Biochemist: The target is a bacterial protein containing a cold-shock domain. Its site is a sheet face rich in aromatic side chains, bordered by charged loops, and the binder is an antibody Fv.

Target sequence: MEHGTVKWFNAEKGYGFITREDGSDVFVHFSAIQGDGYKTLEEGQSVTFDIEESDRGPQAVNVVKD

Starting Fv: VH: QVQLVQSGAEVKKPGASVKVSCKGSGYTFSYSIFHWVRQAPGQRLEWIGEILVVFDIAKYNQKFKGRVTLTVDISASTAYMELSSLRSEDTAVYYCARLDLPELEQIWGQGTLVTVSS VL: DVVMTQSPLSLPVTPGEPASISCRSSQSLPFSNGNMLFNWYLQKPGQSPQLLIYGISKRQSGVPDRFSGSGSGTDFTLKISRVEAEDVGVYYCMQDLRFPATFGQGTKVEIK

Here is the predicted structure of the unmutated complex.
Amino acid sequence: MEHGTVKWFNAEKGYGFITREDGSDVFVHFSAIQGDGYKTLEEGQSVTFDIEESDRGPQAVNVVKD
Amino acid sequence: QVQLVQSGAEVKKPGASVKVSCKGSGYTFSYSIFHWVRQAPGQRLEWIGEILVVFDIAKYNQKFKGRVTLTVDISASTAYMELSSLRSEDTAVYYCARLDLPELEQIWGQGTLVTVSS
Amino acid sequence: DVVMTQSPLSLPVTPGEPASISCRSSQSLPFSNGNMLFNWYLQKPGQSPQLLIYGISKRQSGVPDRFSGSGSGTDFTLKISRVEAEDVGVYYCMQDLRFPATFGQGTKVEIK
Repeated sequence: MEHGTVKWFNAEKGYGFITREDGSDVFVHFSAIQGDGYKTLEEGQSVTFDIEESDRGPQAVNVVKD
Repeated sequence: QVQLVQSGAEVKKPGASVKVSCKGSGYTFSYSIFHWVRQAPGQRLEWIGEILVVFDIAKYNQKFKGRVTLTVDISASTAYMELSSLRSEDTAVYYCARLDLPELEQIWGQGTLVTVSS
Repeated sequence: DVVMTQSPLSLPVTPGEPASISCRSSQSLPFSNGNMLFNWYLQKPGQSPQLLIYGISKRQSGVPDRFSGSGSGTDFTLKISRVEAEDVGVYYCMQDLRFPATFGQGTKVEIK
């Protein structure tokens, strides 16, 4: 849906942030990362994802490493 | 400038409960972790727990074993710590600290003195 | 729980001179790309704690560059290259890698 770049990801806590194309940041939890490997991301990595809205703020879901 | 303002000092009897509030400001309240820490007189800092607002997940130091509840009210931009079954050894200054997750910046509230005495 | 042991517990200093505070953990704290897992705080007299260093070596915004952190495994160090009068207070190390988060006992820095 959207493309973005991983801003940071804390592998020990299991979450981080993605910078969206408009420059805003969105939260990502490791459980939203798709694929068979380790559920982690690295700073600077390109990703494709959807946005899930809630009263607690937007989250990245269906996150795929590019 | 982001500020954290805690509720005022409390005097409680053993067995009572206390609820301390921590009001923040800013657009990214949901992208916060609130840590709660206390400091008894002459003692080191002691971590009570944390709440990850966007995921509504709290973690608690087992030392407090069911006596502490961390909550948030997003519409009021306020985090809460409730400590029940108070004992005299719970007399301490209670602090909240907010970690702004996108920027990894941390600020602390001014502290709330809770005194437990008979 | 991980026990954090600071040394020294009292550190009288002369302004303009360097200072060094050690923190030793009872368990190895391996480095992680999650940078808030080992921190240093300063609590000035009558004030709340404030974050100085996070992720072992990264300075919080607004913290002077005379403060630096280093370390790995079980041994961590905070250095003040040139102590100023405003640096007095109690310094705490803290780990948040192993649940639950724990603090050192504090190092009181004061002007002698």

Structural biologist: All the structures and binding effects here are computed predictions, not laboratory measurements. Numbering is sequential along each chain; binder residues carry VH or VL, and the rest are the target's. Initially, the VH loops cover Trp8, Tyr15, Phe17, Phe27 and His29, while acidic binder residues pair with Lys7, Lys13 and Arg56.

Biochemist: After VH L101I and E103R together in CDR-H3, how well does the Fv bind?

Structural biologist: Less well, the prediction says. VH Leu101 touches Trp8, Tyr15 and Phe17, with a backbone hydrogen bond to Trp8; isoleucine keeps only Phe17. VH Arg103 forfeits glutamate's salt bridge to Lys7 and finds no stable partner. Either loss could be responsible, and the starting design remains the current lead.

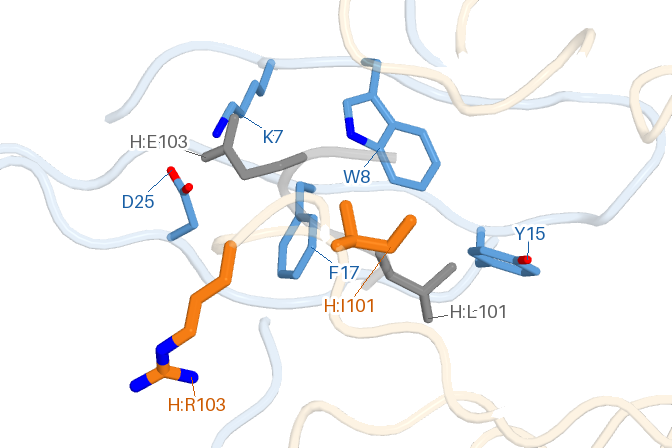
VH L101I and E103R with target Lys7, Trp8, Tyr15, Phe17 and Asp25, showing old side chains in gray, new ones in orange and target residues in blue. Throughout, dashed lines are the polar contacts of just the one model drawn; the discussion ignores those that don't recur across predictions.

Biochemist: Would I regret ordering VH S30F, as far as binding goes?

Structural biologist: Not really; predicted binding is about unchanged. This CDR-H1 serine touches Arg56 and hydrogen-bonds to its backbone. Phenylalanine gives up the bond but lies along Arg56, Gly57 and Pro58, perhaps an even trade. Serine stays.

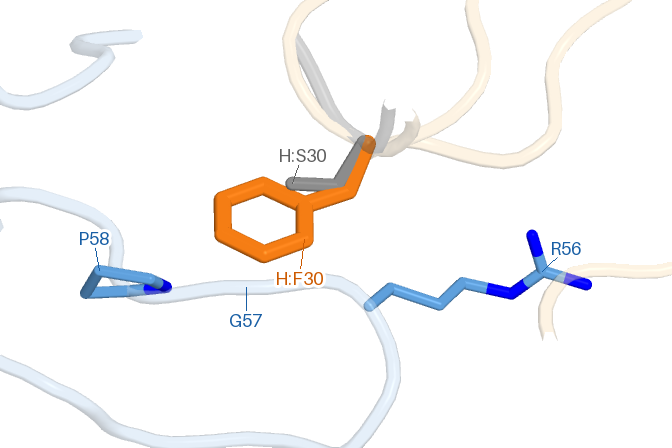
VH S30F beside target Arg56, Gly57 and Pro58.

Biochemist: Would VL L37D count as affinity maturation?

Structural biologist: No, computed affinity stays flat. The CDR-L1 leucine only grazes Asn10 and Lys13, and aspartate makes no lasting contact. VL Asn35 gains a hydrogen bond to Asn10 without evident benefit, so the candidate is set aside.

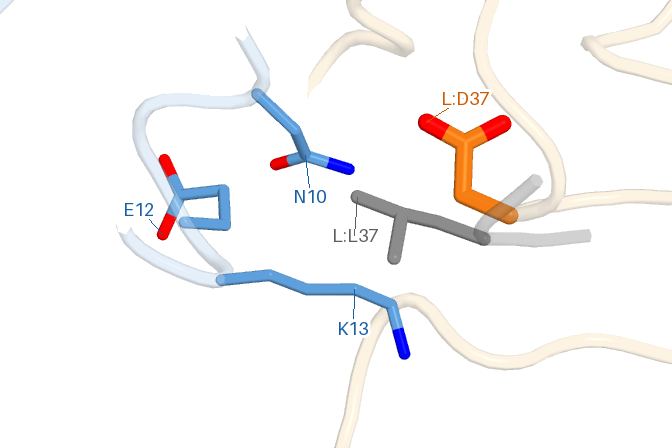
VL L37D with target Asn10, Glu12 and Lys13.

Biochemist: Does binding go down after VH L101F?

Structural biologist: No, it is predicted to stay level. Phenylalanine retains contact with Trp8 and Phe17, exchanges Tyr15 for Phe27, and loses the backbone bond to Trp8. This aromatic patch seems to accept another large hydrophobic side chain, but the current lead keeps leucine.

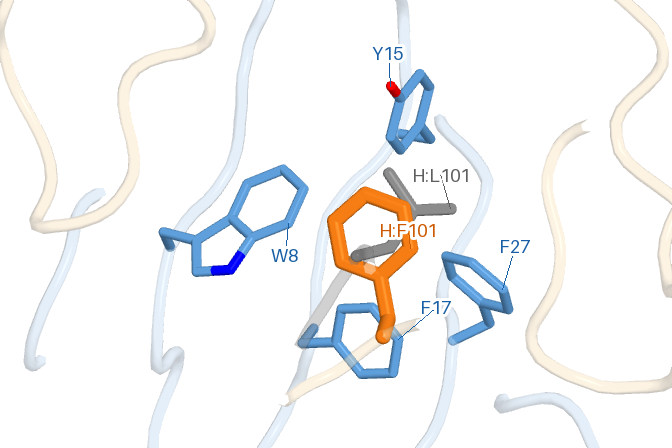
VH L101F with target Trp8, Tyr15, Phe17 and Phe27.

Biochemist: Choose a label for VH P102L: beneficial, detrimental or neutral.

Structural biologist: Beneficial in the predictions, making this candidate the current lead. Both CDR-H3 residues rest against Phe17 and Asp25. Proline's backbone hydrogen bonds to Lys7 and Trp8 disappear, as does the bond from VH Leu101 to Trp8, so the contacts don't explain the gain. Removing proline's ring constraint may let the loop settle more comfortably.

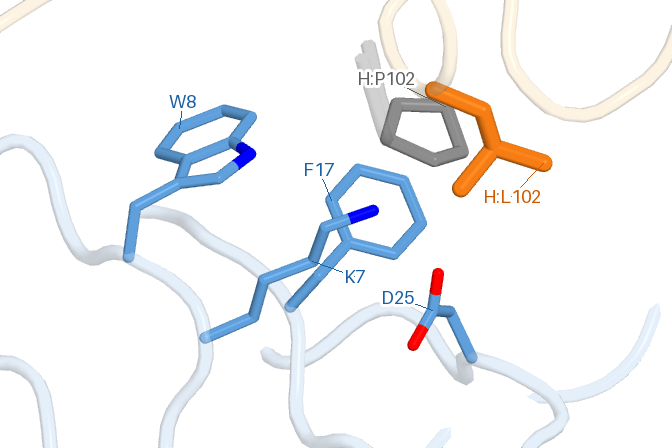
VH P102L with target Lys7, Trp8, Phe17 and Asp25.

Biochemist: If that lead also carried VH F55L, would binding get stronger?

Structural biologist: Yes, it is expected to strengthen, and the mutation is carried forward. In CDR-H2, leucine meets Phe27 and His29 just as phenylalanine does. A smaller, more flexible side chain may fit better there. That is only an inference, particularly since VH Tyr31 and VH Val54 lose hydrogen bonds to Phe27 and Gln59, respectively.

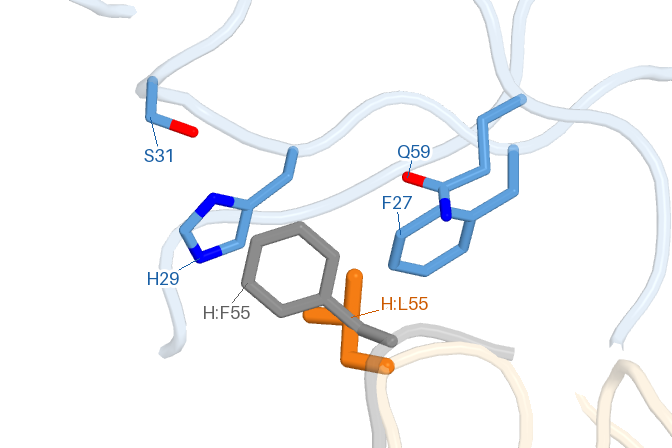
VH F55L with target Phe27, His29, Ser31 and Gln59.

Biochemist: How well does it bind after adding VH I33V and L55K?

Structural biologist: Better than before, by prediction, so this becomes the current lead. In CDR-H1, shortening isoleucine to valine leaves only a glancing contact with Tyr15. VH Lys55 still lies against Phe27 and His29, plausibly using its hydrocarbon stem while its charge stays in water. VH Tyr31 also regains its hydrogen bond to the Phe27 backbone. Neither mutation can be credited separately.

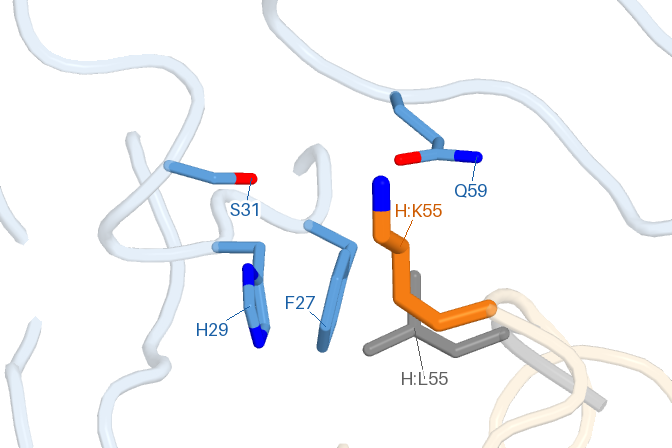
VH L55K with target Phe27, His29, Ser31 and Gln59.

Biochemist: Is VH T28R a mutation I'd regret ordering?

Structural biologist: Not really; modelled binding is much the same. Neither threonine nor the longer arginine engages the target consistently from this CDR-H1 position, so the added charge apparently has nothing to pair with. Threonine stays.

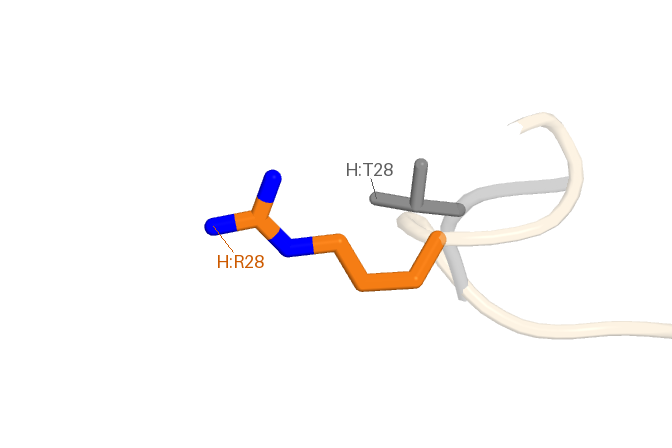
VH T28R, with no target residue near enough to draw.

Biochemist: Would VH S30T mature the affinity?

Structural biologist: No, predicted affinity holds steady. In the current lead, serine touches Arg56; threonine, with its extra methyl, also reaches Gly57. As with phenylalanine, covering more of that loop seems to add little, and the mutation isn't kept.

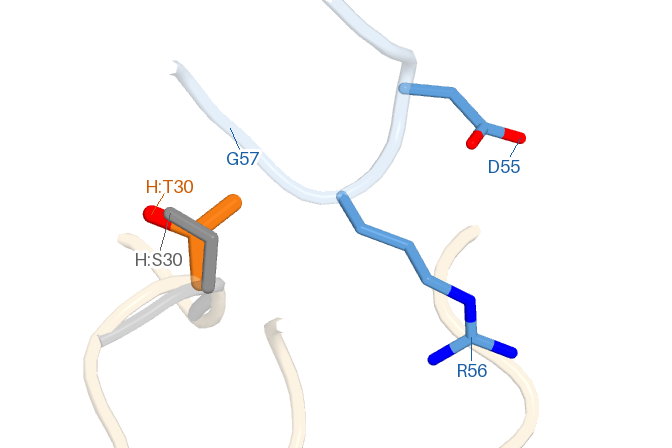
VH S30T beside target Asp55, Arg56 and Gly57.

Biochemist: With VH L101K, does binding drop?

Structural biologist: Yes, predicted binding falls sharply, so leucine stays. Leucine here contacts Tyr15 and Phe17, while lysine touches both plus Trp8. The likely cost is stripping water from a charged group amid aromatic rings, with no salt bridge to compensate. That fits the tolerance for phenylalanine, and shows why touching more residues need not help.

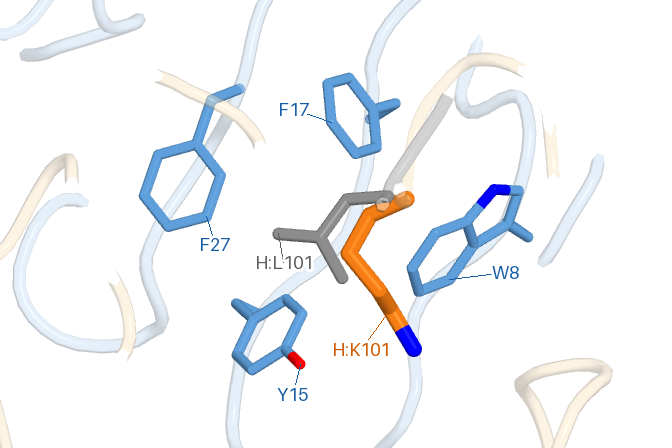
VH L101K with target Trp8, Tyr15, Phe17 and Phe27.

Biochemist: Is VL L97F beneficial, detrimental or neutral?

Structural biologist: Neutral, as modelled. This CDR-L3 leucine merely brushes Glu12, and phenylalanine does likewise. A larger hydrophobic group probably has little to gain at that charged edge. The current lead stands.

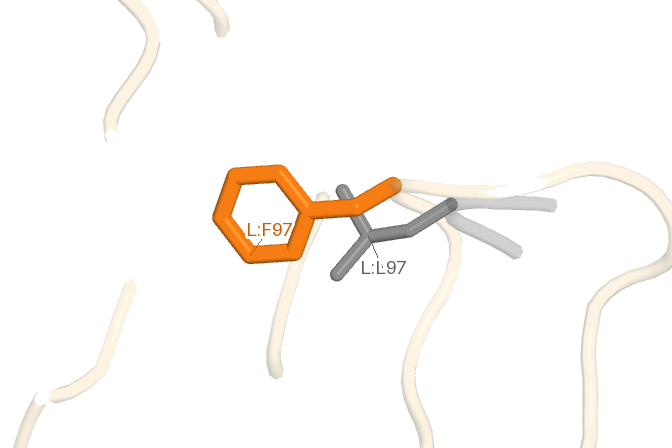
VL L97F, with no target residue close enough to show.

Biochemist: Would the Fv bind more strongly if it carried VH V53Y?

Structural biologist: No, it is predicted to weaken instead, so valine stays. Tyrosine preserves this CDR-H2 position's backbone hydrogen bond to Arg56 and adds packing against that residue. However, VH Ser30 loses contact with Arg56, and VH Tyr31 loses its bond to the Phe27 backbone. The bulky ring may be displacing neighboring CDR-H1.

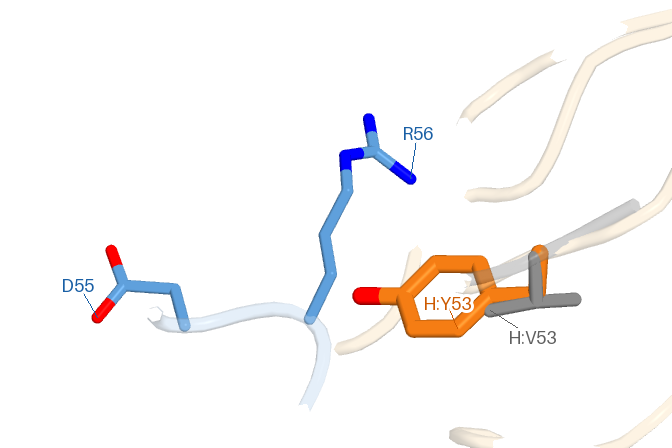
VH V53Y beside target Asp55 and Arg56.

Biochemist: How does binding fare after VH E50D?

Structural biologist: The expectation is about as well as before. The CDR-H2 glutamate forms a salt bridge with Lys13, which the shorter aspartate scarcely reaches. VL Asp96 also pairs with Lys13, which may soften the loss. The current lead retains glutamate.

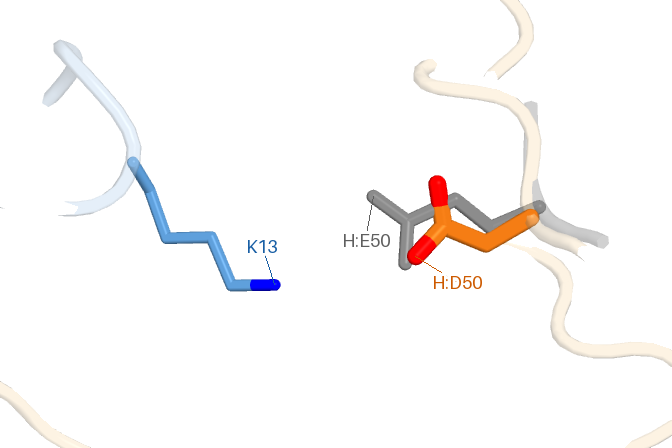
VH E50D with target Lys13.

Biochemist: Would I have cause to regret VL L37T?

Structural biologist: Not really; computed binding hardly moves. Leucine and threonine both just skim Asn10. Taken with the aspartate candidate, this suggests a position too peripheral for polarity to matter much. Leucine remains.

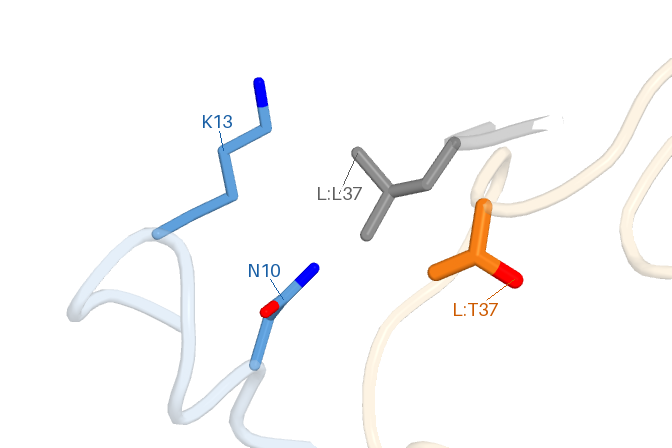
VL L37T with target Asn10 and Lys13.

Biochemist: Is VL S32T an affinity-maturing mutation?

Structural biologist: No, modelled affinity is flat, and serine is retained. Neither small hydroxyl side chain holds a target contact from this spot in CDR-L1. The bond from VH Tyr31 to the Phe27 backbone drops out, so losing it doesn't always carry a penalty.

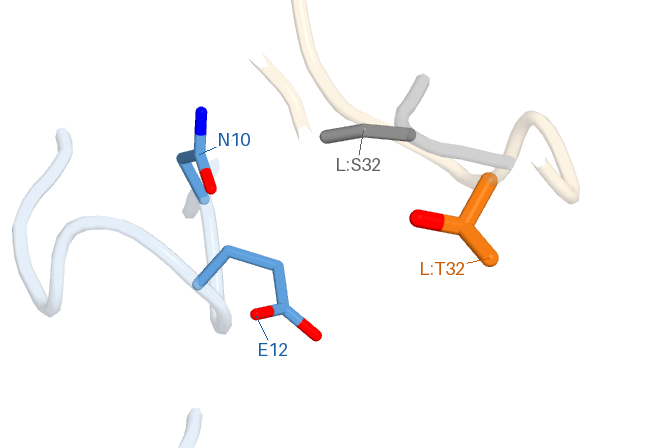
VL S32T with target Asn10 and Glu12.

Biochemist: And does binding decline with VL S32Y?

Structural biologist: No, it stays level in the predictions. Even tyrosine's long aromatic side chain finds no persistent partner where serine has none, suggesting this position lies outside the working interface. The current lead is unchanged.

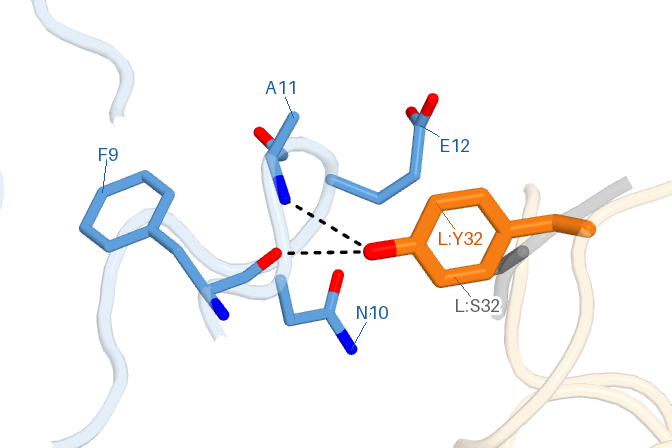
VL S32Y with target Phe9, Asn10, Ala11 and Glu12.

Biochemist: Which label fits VH S30E with VH D56S: beneficial, detrimental or neutral?

Structural biologist: Detrimental to predicted binding, so neither is kept. VH Asp56 in CDR-H2 sits against Arg56 and forms a salt bridge with it; serine nearly loses touch. VH Glu30 keeps the Arg56 contact and adds Gly57, but supplies no replacement bridge. The missing charge pair is a plausible cause, though the mutations aren't separated.

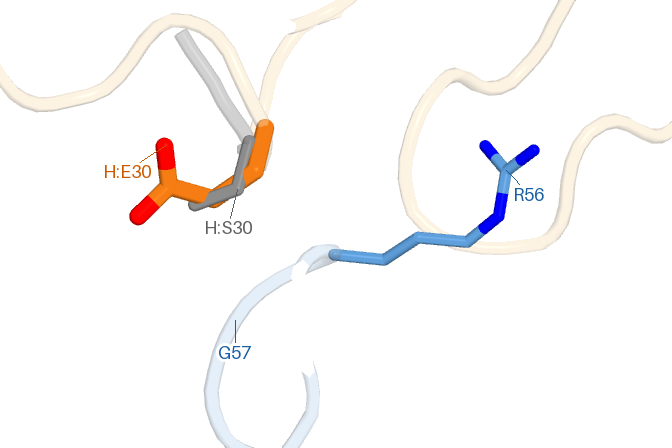
VH S30E beside target Arg56 and Gly57.

Biochemist: Which candidate comes out best overall?

Structural biologist: The one carrying VH I33V, F55K and P102L, with VL unchanged. It is predicted to bind far better than the start, and its interface is modelled with confidence.

Its sequence is: VH: QVQLVQSGAEVKKPGASVKVSCKGSGYTFSYSVFHWVRQAPGQRLEWIGEILVVKDIAKYNQKFKGRVTLTVDISASTAYMELSSLRSEDTAVYYCARLDLLELEQIWGQGTLVTVSS VL: DVVMTQSPLSLPVTPGEPASISCRSSQSLPFSNGNMLFNWYLQKPGQSPQLLIYGISKRQSGVPDRFSGSGSGTDFTLKISRVEAEDVGVYYCMQDLRFPATFGQGTKVEIK

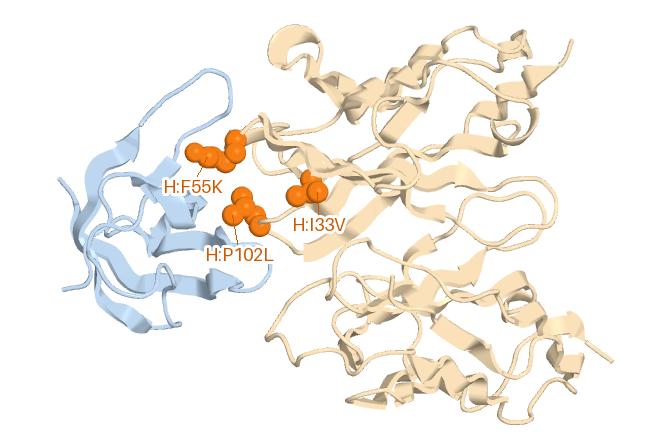
The whole final complex, with the target pale blue, the binder pale orange and side chains that differ from the start as orange spheres.

Biochemist: So what does this target want from a binder?

Structural biologist: The predictions favor hydrophobic cover for its aromatic face, supplied by VH. VH Tyr31 meets Phe17, Phe27 and Pro58 and hydrogen-bonds to the target backbone; VH Leu52 covers Tyr15 and Phe27, and VH Val54 meets Phe27 and Gln59. Those roles rest on contacts alone, since no candidate varies them. VH 101 suits leucine or phenylalanine, and VH 102 favors leucine over proline. At VH 55, flexible side chains appear to suit Phe27 and His29: leucine, or lysine when accompanied by VH Val33.

Around that face, acids meet the basic loops: VH Asp56 pairs with Arg56, while VH Glu50 and VL Asp96 pair with Lys13, although the VH Glu50 bridge looks dispensable. The mutations at VL 32, 37 and 97, VH 28, and VH 30 alone offer little. Above all, the predictions argue against lysine at VH 101. They also disfavor bulky tyrosine at VH 53 and, less certainly because those mutations come in pairs, giving up the acids at VH 56 and VH 103.